# Side-chain substitutions in a minibinder against a Bacillus PRD domain-containing protein

The target is a PRD domain-containing protein from an unclassified Bacillus.

Target sequence: MNRDDLNERLRVLQFSNTITAEAAQITVKAYGHLTATLSREDILQGEMLFTHLPMALSRLASGENIENPPAQVLQEALNAGYADEARNEVSYIEEQWGRALPDAEKGYLMIHYSLVFQVNTGGETG

Starting minibinder: NIFDPIMPILPGKVEGKLKVLAVLEKEFAKAKGATLEEVERQIKETGDDVIGLFALYDTAMVLAILARIAERARNN

Predicted complex (target, then binder):
């Protein structure tokens, strides 16, 4: 997923009122923060993370709640070795959003980021 | 892991719906009258489909991780 792919995705999601303008703006910033962290121009397998994130922020804007991921699933994702990196990305999003995310939304983002970090750093940890 | 084959299919379906939204965006710019109402209905329906497919994707991801946990427990 490159920046043009991201921008096209957010445009059509915003056009269909699936996400808010603010959710789209924060998602662009989160993408830029992640590419800088990884020292990459594109994000391998970033499509689901960067669809989940703007929809999660739009749920928060509308007051919609979701269930927590199962605790053992979240723990398994965190045990993959990228818990600190994933937390740093989620903290950046909270900073841009201006408030803490609910535990359920944060939990799913931690899982998504953990998977993306594994895919984008696996070739260098040999 | 019975969910590994499902994971690639659901991202592809999400991408297909996003392509449909891009086409509908162009049709919306041209549409008038009854055609505009139909295009608006399709936009809403397609956006709702993306939401539903992604909710299913998150569920499939959770189940895949649970399956890996179960396999590891059996091997220990």
């Amino acid at each position: 997923m490159n920046r043009d792919d991201l921008n096209e995705r957010l445009r059509v999601l915003q056009f269909s009122n699936t996400i808010t303008a603010e959710a789209a703006q924060i998602t662009v910033k989160a993408y830029g923060h992640l590419t800088a962290t990884l020292s990459r121009e594109d994000i391998l397998q970033g499509e689901m993370l960067f669809t989940h994130l703007p929809m999660a922020l739009s749920r928060l804007a509308s007051g919609e709640n979701i269930e927590n991921p199962p605790a053992q699933v979240l723990q398994e994702a965190l045990n993959a070795g990228y818990a600190d990196e994933a937390r740093n990305e989620v903290s950046y999003i909270e900073e841009q959003w201006g408030r803490a995310l609910p535990d359920a939304e944060k939990g799913y983002l931690m899982i998504h980021y953990s998977l993306v970090f594994q895919v984008n750093t696996g070739g260098e940890t040999g | 892991n019975i969910f590994d084959p499902i994971m690639p299919i659901l991202p592809g379906k999400v991408e297909g719906k996003l392509k449909v939204l891009a086409v509908l965006e162009k049709e919306f710019a041209k549409a008038k009258g009854a055609t505009l109402e139909e295009v608006e209905r399709q936009i809403k329906e397609t956006g709702d489909d993306v939401i539903g497919l992604f909710a299913l994707y998150d569920t499939a991801m959770v189940l895949a991780i649970l399956a890996r946990i179960a396999e590891r427990a059996r091997n220990n």

All structures and binding changes here are computed predictions, not experimental observations.

## 1. Leu24Glu + Tyr57Gly

Computed against the starting design, this mutant is strongly negative for binding. Binder Leu24 only grazes target Phe15, while Tyr57 rests against target Met48 and His112. The mutant has no reliable docked position. Glycine removes the ring and tends to destabilize helices, so it is the likelier culprit.

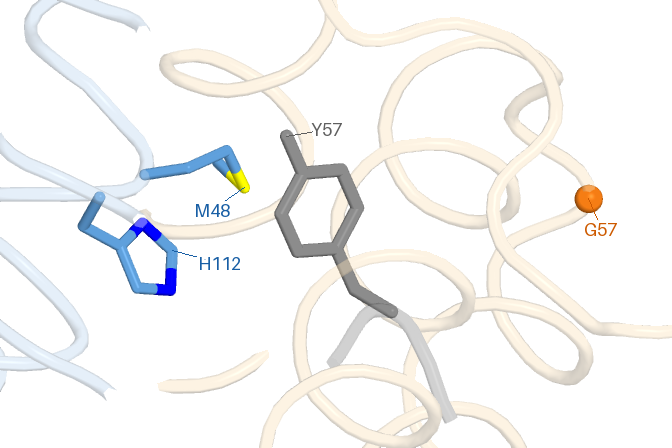
Tyr57Gly overlaid on the earlier pose near Met48 and His112, with the old side chain gray, the new residue orange and target residues blue. Throughout, dashed lines are the polar contacts of just the one model drawn; the text follows the consensus of the predictions, so the two can differ.

## 2. Leu18Asp + Glu25Gln

In short, predicted binding is much worse, with no convincing complex. Binder Leu18 lies against target Arg9, Val12 and Leu13, and Glu25 forms a salt bridge with target Arg11. Aspartate probably suits that largely greasy patch poorly, though the salt bridge is sacrificed too.

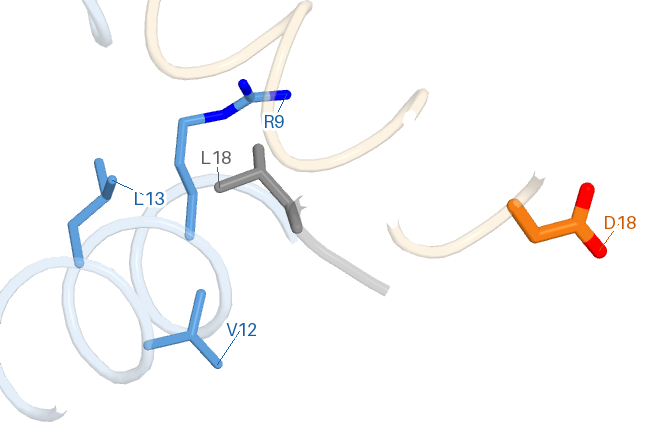
Leu18Asp overlaid on the earlier pose beside target Arg9, Val12 and Leu13.

## 3. Leu18Arg + Tyr57Lys

The predicted consequence is greatly weakened binding. Two hydrophobic binder contacts turn positive, one right beside target Arg9, and no dependable pose remains. With both charges now faring badly at position 18, losing leucine's nonpolar surface may be the common problem.

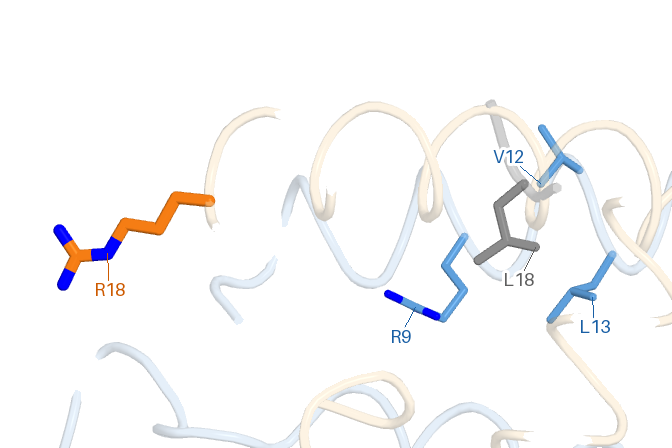
Leu18Arg overlaid on the earlier pose beside target Arg9, Val12 and Leu13.

## 4. Pro11Glu + Tyr57Asp

Applied to the starting design, this pair heavily disfavors binding in the model. Binder Pro11 and Tyr57 both touch target Met48, and the mutant cannot be placed reliably. Two carboxylates would plausibly make poor neighbors for a methionine.

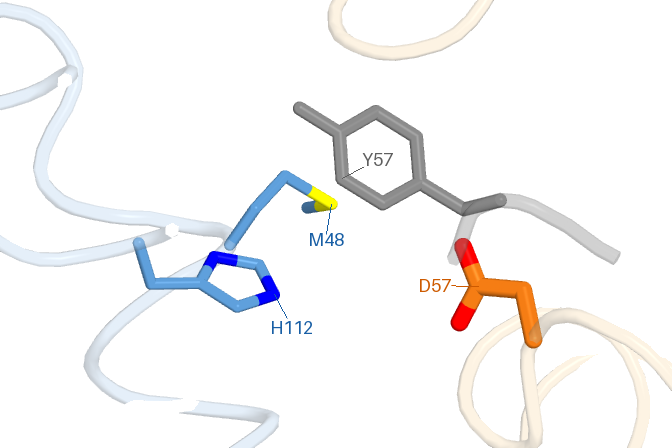
Tyr57Asp overlaid on the earlier pose near target Met48 and His112.

## 5. Pro8Val + Pro11Ser

This mutant is predicted to bind more tightly and becomes the current lead. Binder position 8 makes no lasting target contact either way, and Ser11 touches target Met48 as proline did. The gains lie elsewhere: binder Ile2 reaches target Leu115 and Val119, and binder Phe3 reaches target Gln45. Removing two rigid prolines may let the N-terminus settle onto the target, but neither substitution can be credited alone.

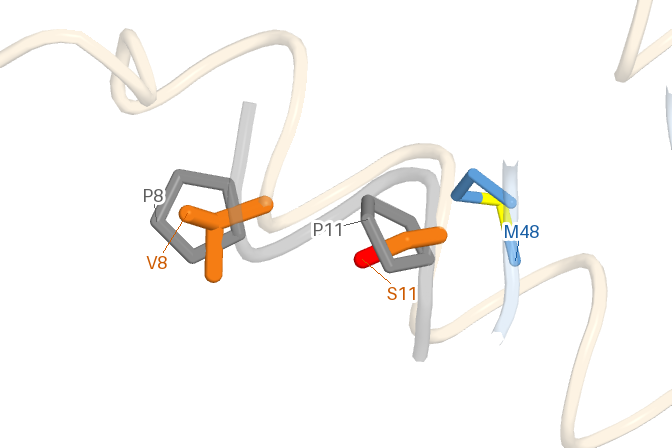
Pro11Ser and Pro8Val, shown with target Met48.

## 6. Leu21Tyr + Ile65Phe

With these substitutions, the binder's modelled grip loosens drastically. In the current lead, Leu21 sits against target Val12 and Ser16, and Ile65 against target Val73 and Glu76. The mutant has no trustworthy pose, perhaps because one of these sites cannot take a ring.

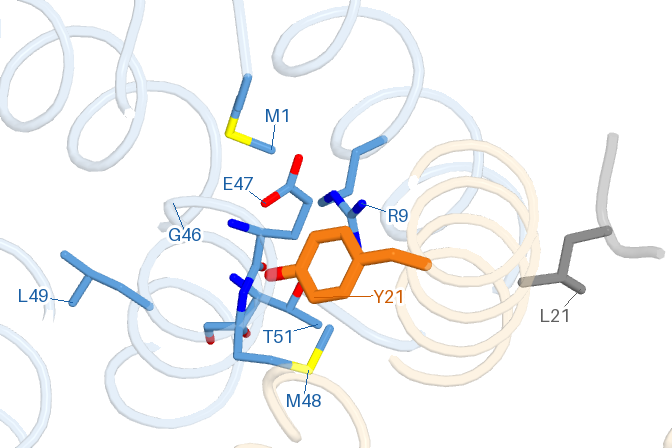
Leu21Tyr overlaid on the earlier pose, with target residues including Arg9, Met48 and Thr51.

## 7. Glu25Gln + Leu66Ala

Computed against the current lead, the outcome is essentially flat, so neither substitution is kept. Binder Gln25 trades the salt bridge to target Arg11 for a hydrogen bond and still touches target Phe15. Ala66 loses target Gln72 and only brushes Val73. Both original side chains look dispensable, which points to Leu18Asp as the trouble in mutant 2.

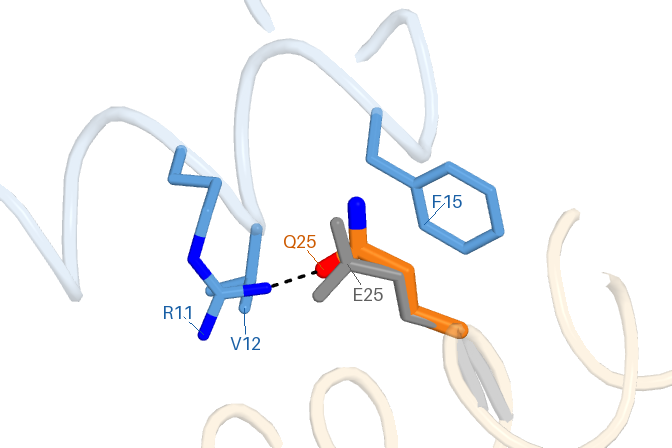
Glu25Gln with target Arg11, Val12 and Phe15.

## 8. Asn1Tyr + Ile43Ala + Leu66Phe

I'd sum up this prediction as far worse, with no credible docking. Binder Asn1 has no stable target contact, Ile43 meets target Phe15 and Ser16, and Leu66 meets target Gln72 and Val73. Alanine may leave a gap, or phenylalanine may crowd its site; the contacts don't tell us which.

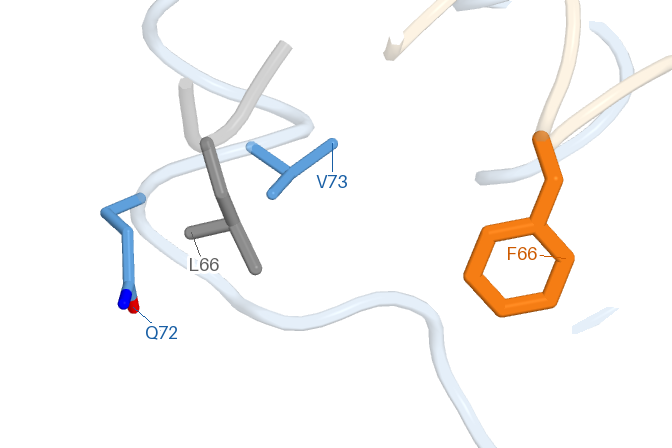
Leu66Phe overlaid on the earlier pose beside target Gln72 and Val73.

## 9. Phe3Tyr + Leu21Val + Asp58Asn

The expected consequence is severely weakened binding. Binder Phe3 nestles against target Gln45, Leu115 and Val119, while Asp58 hydrogen-bonds to target His52 and His112. These conservative swaps leave no reliable pose. Position 21 has now featured in losses with both larger and smaller side chains, hinting at a size requirement, though Phe3Tyr's added hydroxyl could also matter.

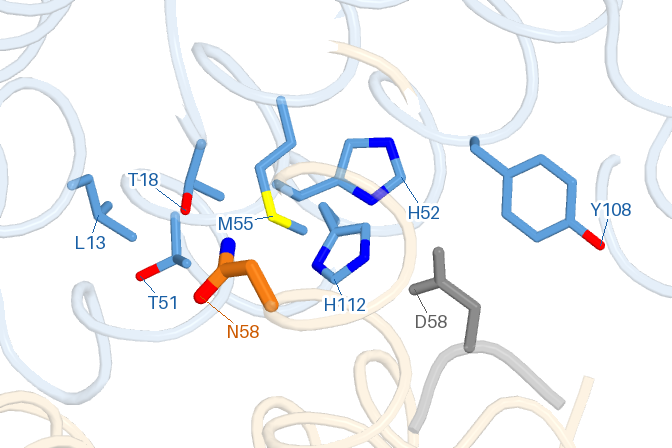
Asp58Asn overlaid on the earlier pose, with target residues including His52, Tyr108 and His112.

## 10. Asn1His + Leu18Arg

Applied to the current lead, this pair sharply disfavors predicted binding, and the docking becomes uncertain. Since binder Asn1 makes no lasting target contact, suspicion falls on Arg18, which replaces leucine's fit against target Val12 and Leu13 with a positive charge near Arg9.

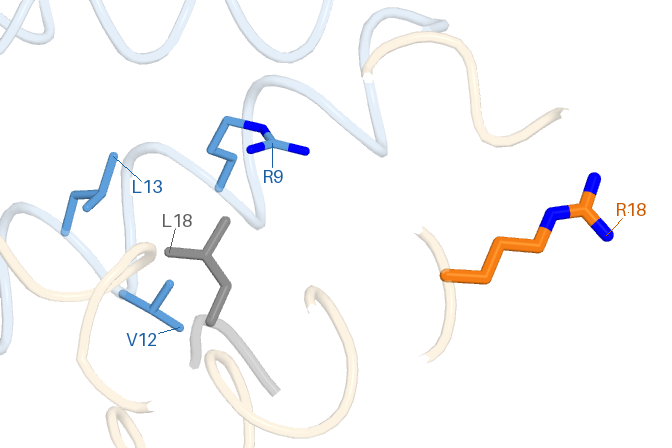
Leu18Arg overlaid on the earlier pose next to target Arg9, Val12 and Leu13.

## 11. Glu27Gln + Phe28Tyr + Phe54Glu

This mutant is predicted to bind more tightly and takes over as the current lead. Binder position 27 stays off the interface, and Tyr28 keeps the contact with target Phe15. Glu54 gives up target Thr51, still lies along Met48, His52 and Met55, and adds a hydrogen bond to His52. Binder Ile51 also gains target Met55, while Ile2 loses target Val119. The new hydrogen bond may help, but no substitution is isolated.

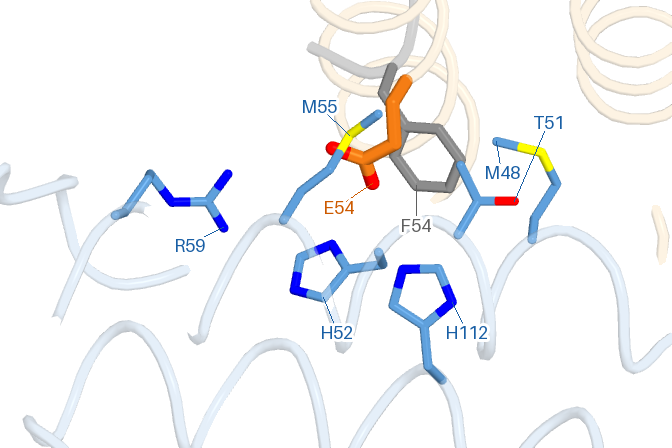
Phe54Glu with target Met48, Thr51, His52, Met55, Arg59 and His112.

## 12. Phe3Met + Tyr57Asp

These substitutions greatly loosen the binder's predicted hold, leaving no dependable pose. It loses one ring against target Leu115 and Val119, and another against target Met48 and His112. Every Tyr57 replacement so far accompanies a large loss, suggesting that its broad surface matters, although each has come with another change.

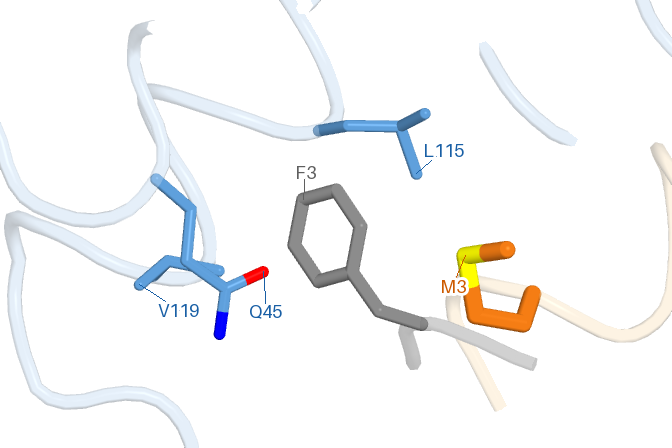
Phe3Met overlaid on the earlier pose near target Gln45, Leu115 and Val119.

## 13. Gly47Ala + Val50Ile + Asp58Asn

The computed result is about level with the current lead, which stays. Binder Ala47 skims target Ser16 and Thr18 as glycine did, and Ile50 makes firmer contact with target Leu13. Asn58 retains the hydrogen bonds to target His52 and His112, so the charge seems optional. That shifts suspicion in mutant 9 toward Phe3Tyr or Leu21Val.

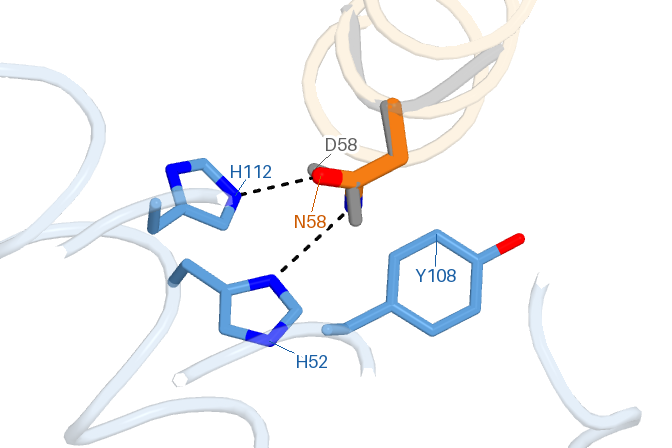
Asp58Asn with target His52, Tyr108 and His112.

## 14. Glu54Met + Ile65Tyr

In a word, the prediction is neutral, and the pair is dropped. Binder Met54 loses the hydrogen bond to target His52 but recovers Thr51. Tyr65 keeps target Val73 and Glu76 and adds Ala77 and Ile111, while binder Ile2 regains target Val119. Gains and losses may cancel. A ring can apparently fit at position 65, making Leu21Tyr the likelier problem in mutant 6.

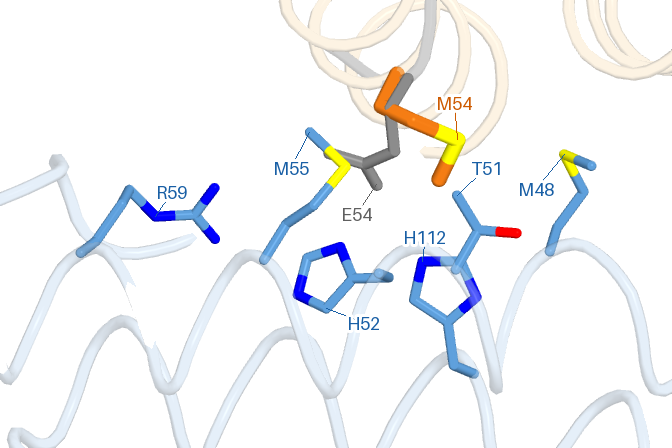
Glu54Met with target Met48, Thr51, His52, Met55, Arg59 and His112.

## 15. Val50Ile + Ala70Glu

Predicted binding is roughly preserved, so the current lead stands. Binder Val50 only brushes target Leu13, Thr51 and Met55, whereas isoleucine again presses against Leu13 without evident benefit. Binder position 70 has no stable target contact before or after.

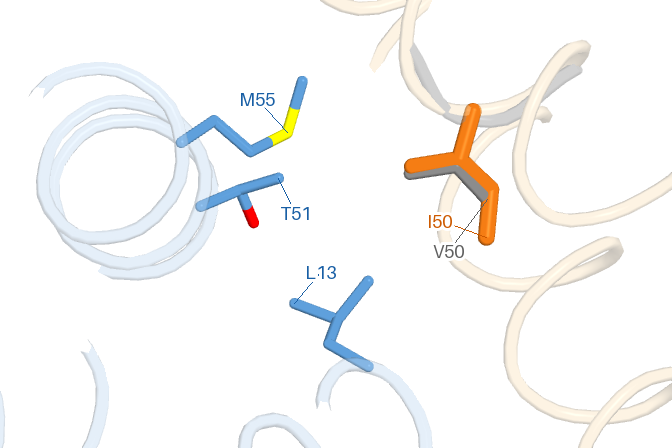
Val50Ile with target Leu13, Thr51 and Met55.

## 16. Glu25Lys + Ile43Thr

Applied to the current lead, this pair is about binding-neutral in the model and is not kept. Binder Lys25 puts a like charge near target Arg11 yet keeps touching Phe15, further suggesting that the salt bridge contributes little. Thr43, branched like isoleucine, maintains contact with target Phe15 and Ser16.

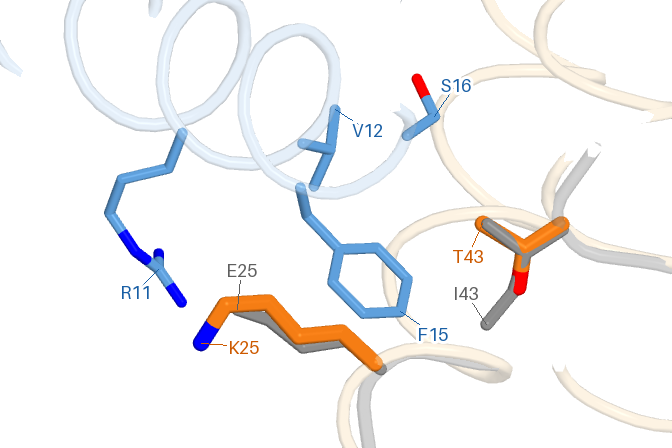
Glu25Lys and Ile43Thr with target Arg11, Val12, Phe15 and Ser16.

## What the predictions favor

The best design is mutant 11, carrying Pro8Val + Pro11Ser + Glu27Gln + Phe28Tyr + Phe54Glu. It has a confidently modelled interface and is predicted to bind far better than the start.

Final sequence: NIFDPIMVILSGKVEGKLKVLAVLEKQYAKAKGATLEEVERQIKETGDDVIGLEALYDTAMVLAILARIAERARNN

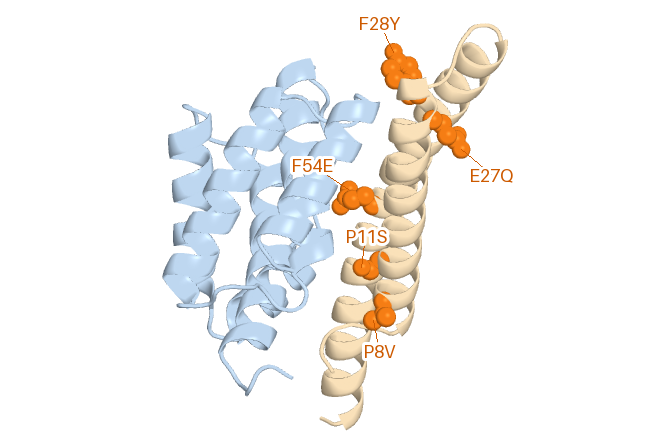
The final complex, with the target pale blue, the binder pale orange and side chains that differ from the start as orange spheres.

The predictions favor keeping the binder's hydrophobic anchors: Leu18 and Leu21 on the target surface around Val12, Tyr57 against target Met48 and His112, and probably Phe3 against target Leu115 and Val119. The evidence is strongest for Leu18 and Tyr57, though it all comes from combined substitutions. Binder Met61 and Val62 also contact target Tyr108 and its neighbors but are untested.

Near target His52, they support a hydrogen-bonding Asp or Asn at binder position 58, with Glu or Met accommodated at 54. They also favor Val8 and Ser11 together over the two prolines. Binder positions 25, 50 and 65 look permissive, 43 accepts threonine, and 66 can shrink to alanine.

The changes to avoid, by these predictions, are charges at binder positions 18 and 57, stripping the ring from 57, and probably resizing Leu21. Extra contacts alone do not guarantee better predicted binding.